Notebook: Nanobody Candidates Against an ImmA/IrrE Family Metallo-Endopeptidase

The target was an ImmA/IrrE family metallo-endopeptidase from Micrococcales, and the chain modelled may be only one domain of it.

Target sequence: MFDPWLVLRGQPHIRLEWATLEGRVGETNGVDLIRLDTRLLQVERRCVLTHELVHVAAAHRGCQPVTVERGVRRRCSELLIHVQDLRRELRWARSMGELAAELWVTERVLEDRLTHLTQQERNYLATGETAALTA

The binder was a nanobody, numbered like the target by simple position along the chain shown.

Starting binder sequence: QVQLVESGGGLVQAGGSLRLSCAASGSISSGADMGWYRQAPGKQRELVAAIESGVITAYADSVKGRFTLSRDNAKNTVYLQMNSLKPEDTAVYYCNVEDKRAYWGQGTQVTVSS

Every structure and every binding outcome below was computed; none was measured in an experiment.

The first candidate carried the mutation A102->P. A102 sat in CDR3 of the binder, and in the starting model it made no steady contact with the target. In comparison to the starting design, the candidate carrying A102->P showed a predicted gain in affinity for the target, and it became the working design. P102 made no steady contact either, so the contacts did not explain the gain. Proline restricts a backbone, and a stiffer CDR3 was one possible reason.

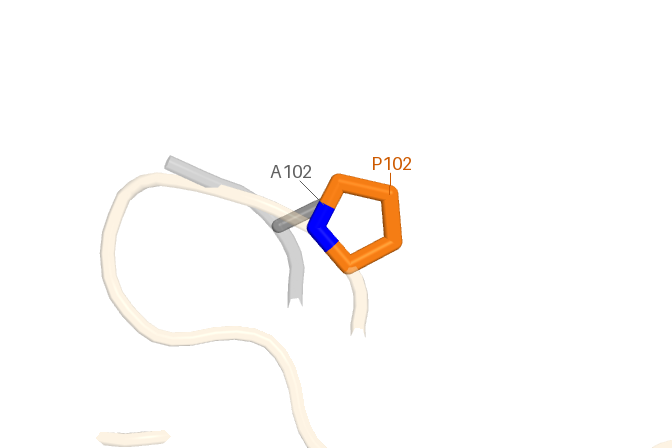
Close-up of A102->P, with the old side chain in gray and the new one in orange; target residues would be blue, but none is close enough to be drawn. Each close-up shows one of several predicted models, with close polar atoms joined by dashes; the text goes by what most predictions agree on, which may be fewer bonds.

The next candidate carried two mutations, G31->R in CDR1 and S53->A in CDR2. G31 had no steady contact with the target, while S53 packed against the target's W5. Applied together, G31->R and S53->A yielded a binder predicted to be tighter, and the pair was carried forward into the working design. R31 now formed a salt bridge with the target's D3, A53 still packed against W5, and the backbone of the binder's K100 gained a hydrogen bond to the target's Q42. The new pairing of opposite charges was a likely contributor, but the two mutations came together and neither could be given the credit.

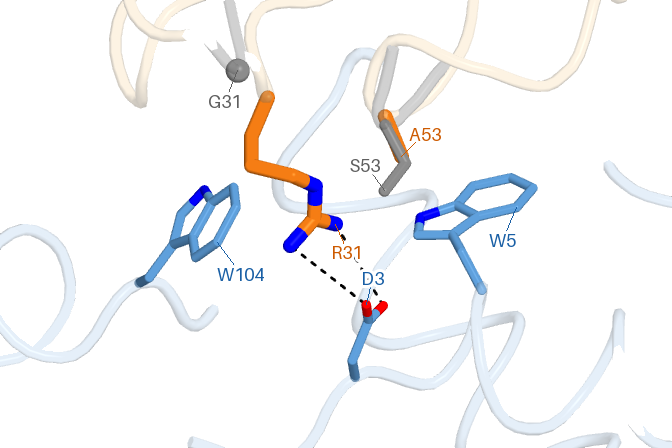
Close-up of G31->R and S53->A, with the target's D3, W5 and W104 drawn.

K100->D came next, in CDR3. K100 hydrogen-bonded to the target's Q42 through its backbone and laid its side chain against the target's W104. With K100->D, the binder was predicted to grip the target much worse, and the working design stayed as it was. The model did not settle on a pose it could trust, so no new contacts could be read for D100. Aspartate is shorter than lysine and carries the opposite charge, and either difference might have mattered.

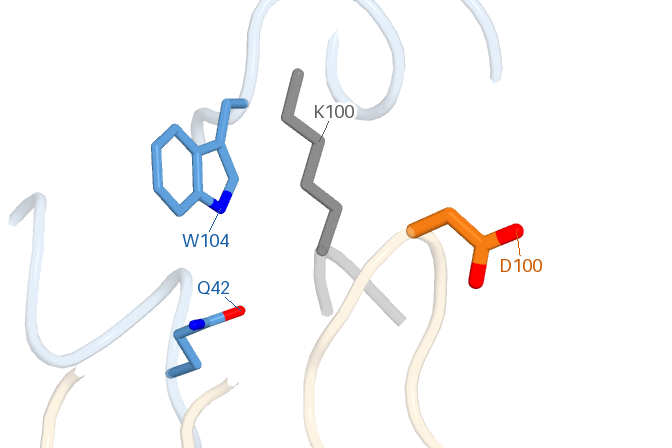
Close-up of K100->D, the variant laid onto the earlier design's pose, with the target's Q42 and W104 drawn.

The next candidate returned to CDR1 with R31->N, replacing the arginine that formed the salt bridge with the target's D3. The binder was changed by R31->N, and what followed for predicted binding was impairment, plain in size; R31 was kept. N31 had no steady contact with the target. Two CDR3 contacts also dropped out of the model: K100 against the target's W104, and P102 against its L41. Asparagine has no charge to offer D3, which probably accounted for part of the loss.

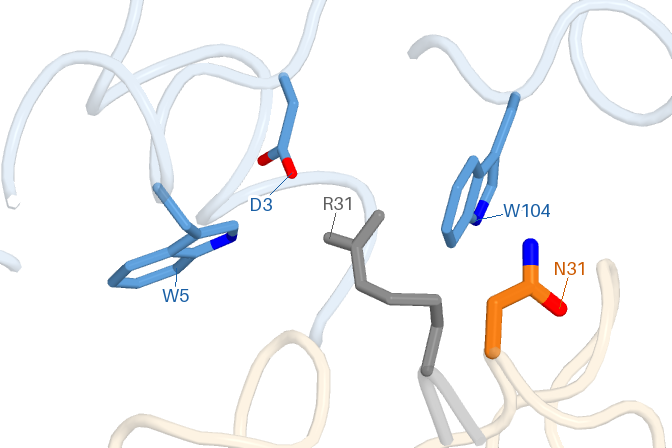
Close-up of R31->N, with the target's D3, W5 and W104 drawn.

I56->L tested a CDR2 residue whose side chain packed against the target's W5 and R9. Entry type: variant. Change: I56->L. Verdict: predicted to be destabilizing for binding, by a plain margin, so I56 stayed. L56 kept its packing on W5 but lost R9, while the binder's D61 gained packing against the target's W18. Leucine is the same size as isoleucine but branches at a different point, so the shape of the side chain seemed to matter here.

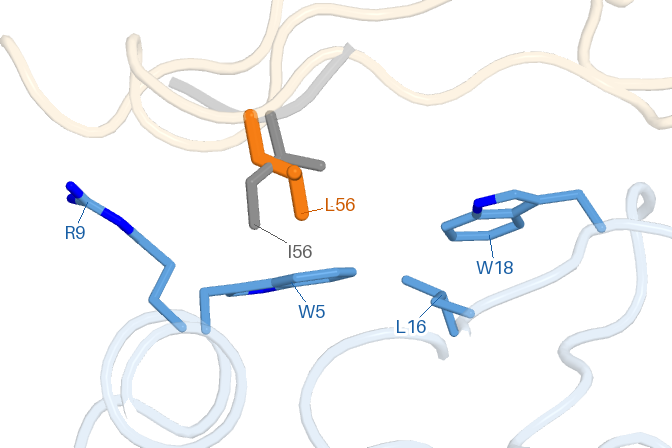
Close-up of I56->L, with the target's W5, R9, L16 and W18 drawn.

Y59->E was also in CDR2, at the margin of the interface, where Y59 only grazed the target's W18. Here Y59->E kept predicted binding about steady, and the working design was left unchanged. E59 grazed W18 just as lightly. A side chain with so little contact probably had little to lose, even when an aromatic ring gave way to a negative charge.

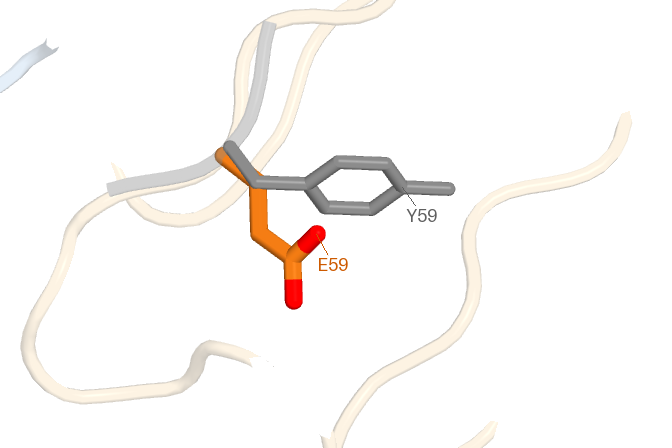
Close-up of Y59->E, with no target residue close enough to be drawn.

K100->S went back to the CDR3 lysine, with its backbone hydrogen bond to the target's Q42 and its packing on the target's W104. In comparison to the working design, the candidate carrying K100->S showed a large predicted loss of affinity, and K100 was retained. Again the model gave no dependable pose, so the contacts of S100 remained unknown. Serine, like aspartate, is much shorter than lysine, and the lost reach over W104 was a plausible common cause.

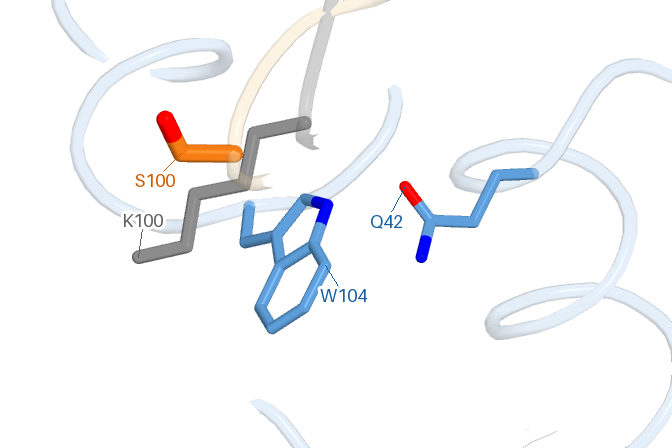
Close-up of K100->S, with the target's Q42 and W104 drawn.

The following candidate combined E52->Y in CDR2 with K100->I in CDR3. E52 packed on the target's W5 and R45 and formed a salt bridge with R45; K100 had the contacts already described. Applied together, E52->Y and K100->I yielded a binder predicted to be looser, by a plain margin, and neither was kept. The nanobody was modelled in a different pose. Y52 hydrogen-bonded to the backbone of the target's M1 and packed on M1, F2 and L79, while I100 packed on Q120, E121 and Y124. Losing the negative charge that faced R45 may have helped to release the original pose, but this pair could not separate the two effects.

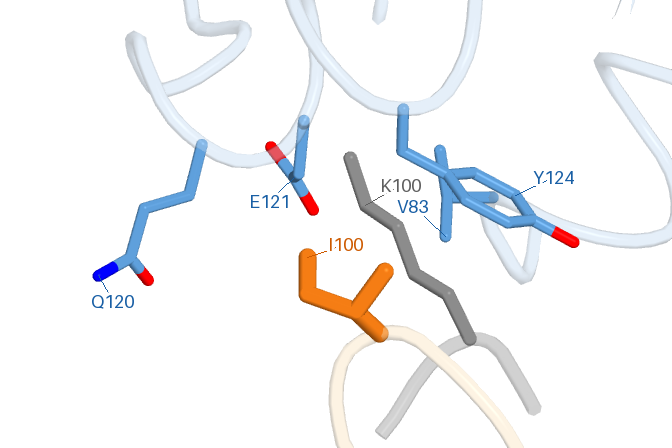
Close-up of K100->I, the old binder laid onto the new pose, with the target's V83, Q120, E121 and Y124 drawn.

E98->S changed a busy CDR3 residue. E98 packed on the target's L41 and Q42, formed a salt bridge with R45, and hydrogen-bonded with Q42 both through its own backbone and from its side chain to the backbone of Q42. With E98->S, the binder was predicted to grip the target far worse, and E98 stayed. S98 kept only packing on Q42. The backbone hydrogen bond from K100 to Q42 and the packing of P102 on L41 were lost as well. Serine cannot supply the negative charge that paired with R45, a likely part of the cost.

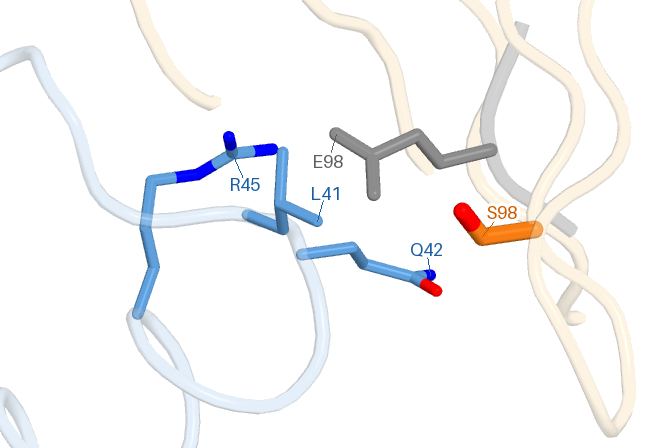
Close-up of E98->S, with the target's L41, Q42 and R45 drawn.

I56->V returned to the CDR2 isoleucine that packed on the target's W5 and R9. The binder was changed by I56->V, and what followed for predicted binding was severe impairment; the working design kept I56. V56 still packed on W5 but no longer on R9. Valine is one carbon shorter, and together with the leucine result this suggested that the site was sensitive to small changes in a greasy side chain.

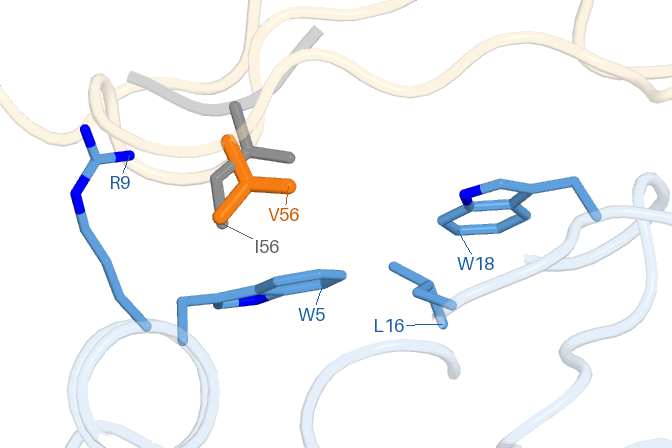
Close-up of I56->V, with the target's W5, R9, L16 and W18 drawn.

D33->N changed a CDR1 residue that packed on the target's Q42 and formed a salt bridge with R45. Entry type: variant. Change: D33->N. Verdict: predicted to be stabilizing for binding, by a plain margin, and N33 entered the working design. N33 gave up the salt bridge, kept its packing on Q42 and gained a hydrogen bond to it; elsewhere, I56 lost its packing on R9. E52 and E98 still paired with R45, so a third acid there was perhaps dispensable, while a neutral amide suited Q42.

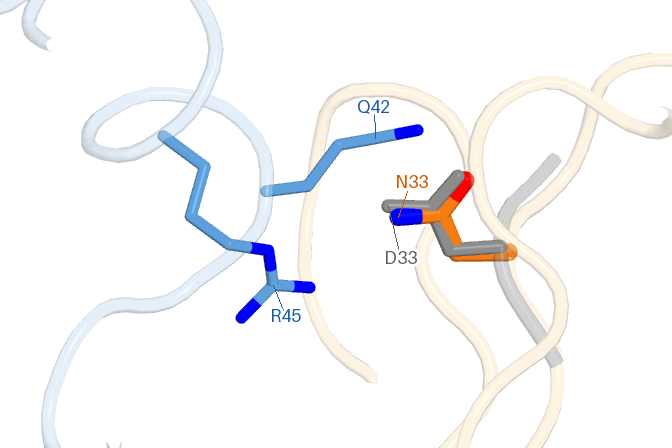
Close-up of D33->N, with the target's Q42 and R45 drawn.

A58->L enlarged a small CDR2 residue that packed on the target's W18. Here A58->L lowered predicted binding by a large margin, and A58 was kept. L58 packed on W5 instead of W18. The binder's K100 lost its backbone hydrogen bond to the target's Q42 and formed a salt bridge with the target's E102. The larger side chain probably did not fit the space that alanine had occupied against W18.

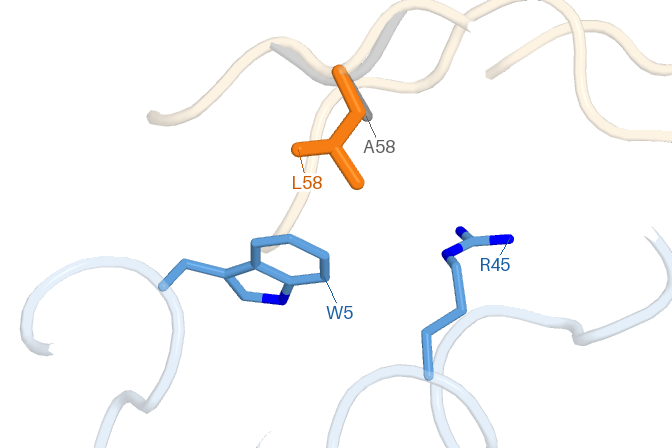
Close-up of A58->L, the old binder laid onto the new pose, with the target's W5 and R45 drawn.

E52->L tested the CDR2 glutamate alone, which at this stage packed on the target's W5 and formed a salt bridge with R45. In comparison to the working design, the candidate carrying E52->L showed a plain predicted loss of affinity, and E52 remained. The modelled pose shifted, leaving L52 against the target's L114 and R122. Leucine can pack on greasy surfaces but cannot pair with the charge of R45, which probably weakened the original arrangement.

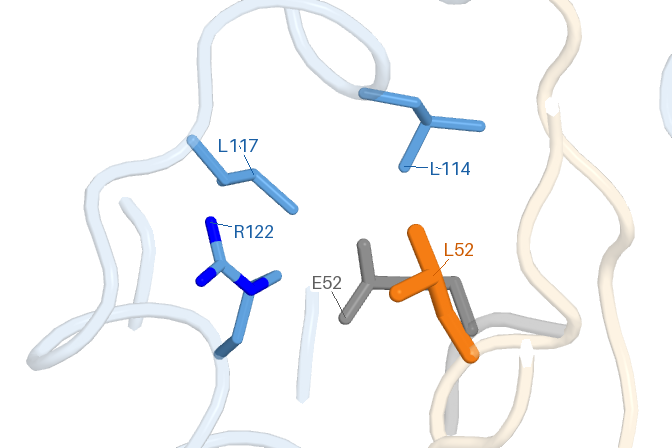
Close-up of E52->L, the old binder laid onto the new pose, with the target's L114, L117 and R122 drawn.

E52->Y then placed an aromatic residue at the same position, removing the same contacts with W5 and R45. Applied to this binder, E52->Y yielded one predicted to be much looser, and it was not carried forward. The pose changed again, with Y52 packed on the target's L90 and R91. Tyrosine, like leucine, has no negative charge for R45. The result also suggested that E52->Y could have been harmful in the earlier pair, though that test had a different background and K100->I was never tried alone.

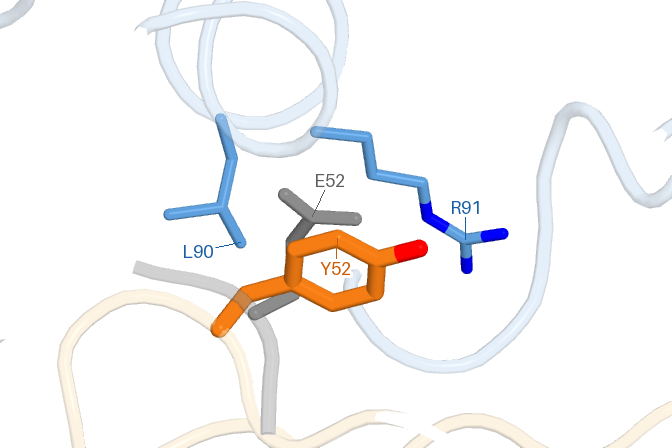
Close-up of E52->Y, the old binder laid onto the new pose, with the target's L90 and R91 drawn.

Y59->T revisited the CDR2 tyrosine that only skimmed the target's W18. With Y59->T, the binder was predicted to grip the target about the same, and Y59 was left in place. T59 touched W18 no more firmly. As with glutamate, the swap probably changed little because the position contributed little.

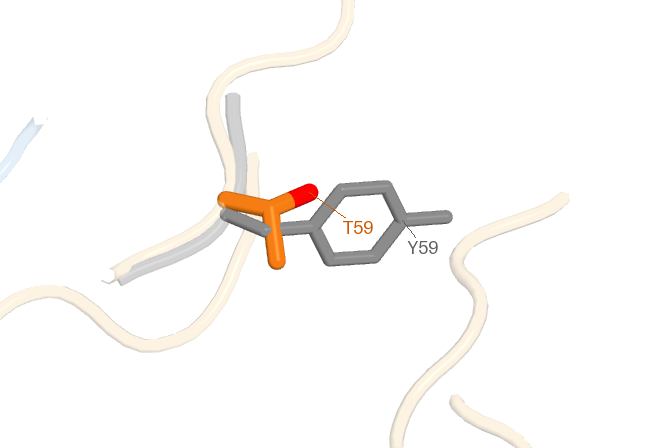
Close-up of Y59->T, with no target residue close enough to be drawn.

The best design overall was therefore the working design that stood after D33->N. It carried G31->R, D33->N, S53->A and A102->P, and was predicted to bind far better than the starting nanobody.

Final binder sequence: QVQLVESGGGLVQAGGSLRLSCAASGSISSRANMGWYRQAPGKQRELVAAIEAGVITAYADSVKGRFTLSRDNAKNTVYLQMNSLKPEDTAVYYCNVEDKRPYWGQGTQVTVSS

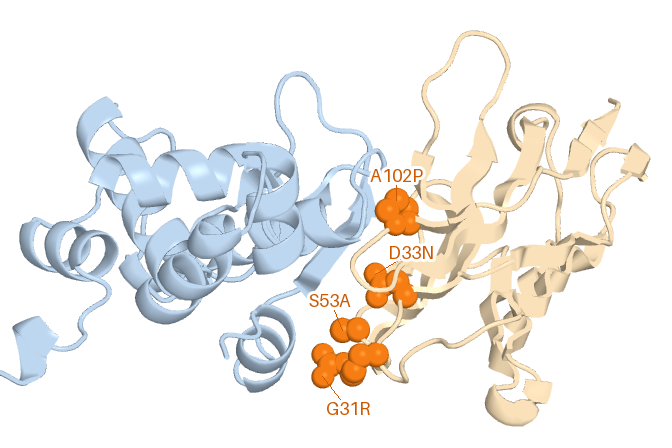
The whole final complex, with the target in pale blue, the binder in pale orange, and the side chains that differ from the start shown as orange spheres.

Taken together, the predictions favored a binder that met this target's R45 with negative charge. E52 and E98 both did so, and every replacement tried at either position was predicted to be worse. At position 33, however, the neutral amide of asparagine did better than another acid, hydrogen-bonding to Q42. At position 31 a positive charge facing D3 was favored: arginine beat asparagine directly, although its original gain came together with S53->A, whose own effect stayed unresolved.

Against W5 and W18 the predictions favored compact, greasy side chains of the right shape. Isoleucine at 56 did better than leucine or valine, and alanine at 58 better than leucine. Lysine at 100, lying over the target's W104, was best left alone; aspartate and serine were both strongly disfavored there. Proline at 102 was favored for reasons the contacts did not settle. Position 59 tolerated change and offered little to gain. The binder's Y37, Q44, L47 and W104 also held the modelled interface, around the target's W18 and T38 to L41, but none of them was varied. The main things to avoid were removing the acids that face R45, shortening K100, and adding bulk at A58.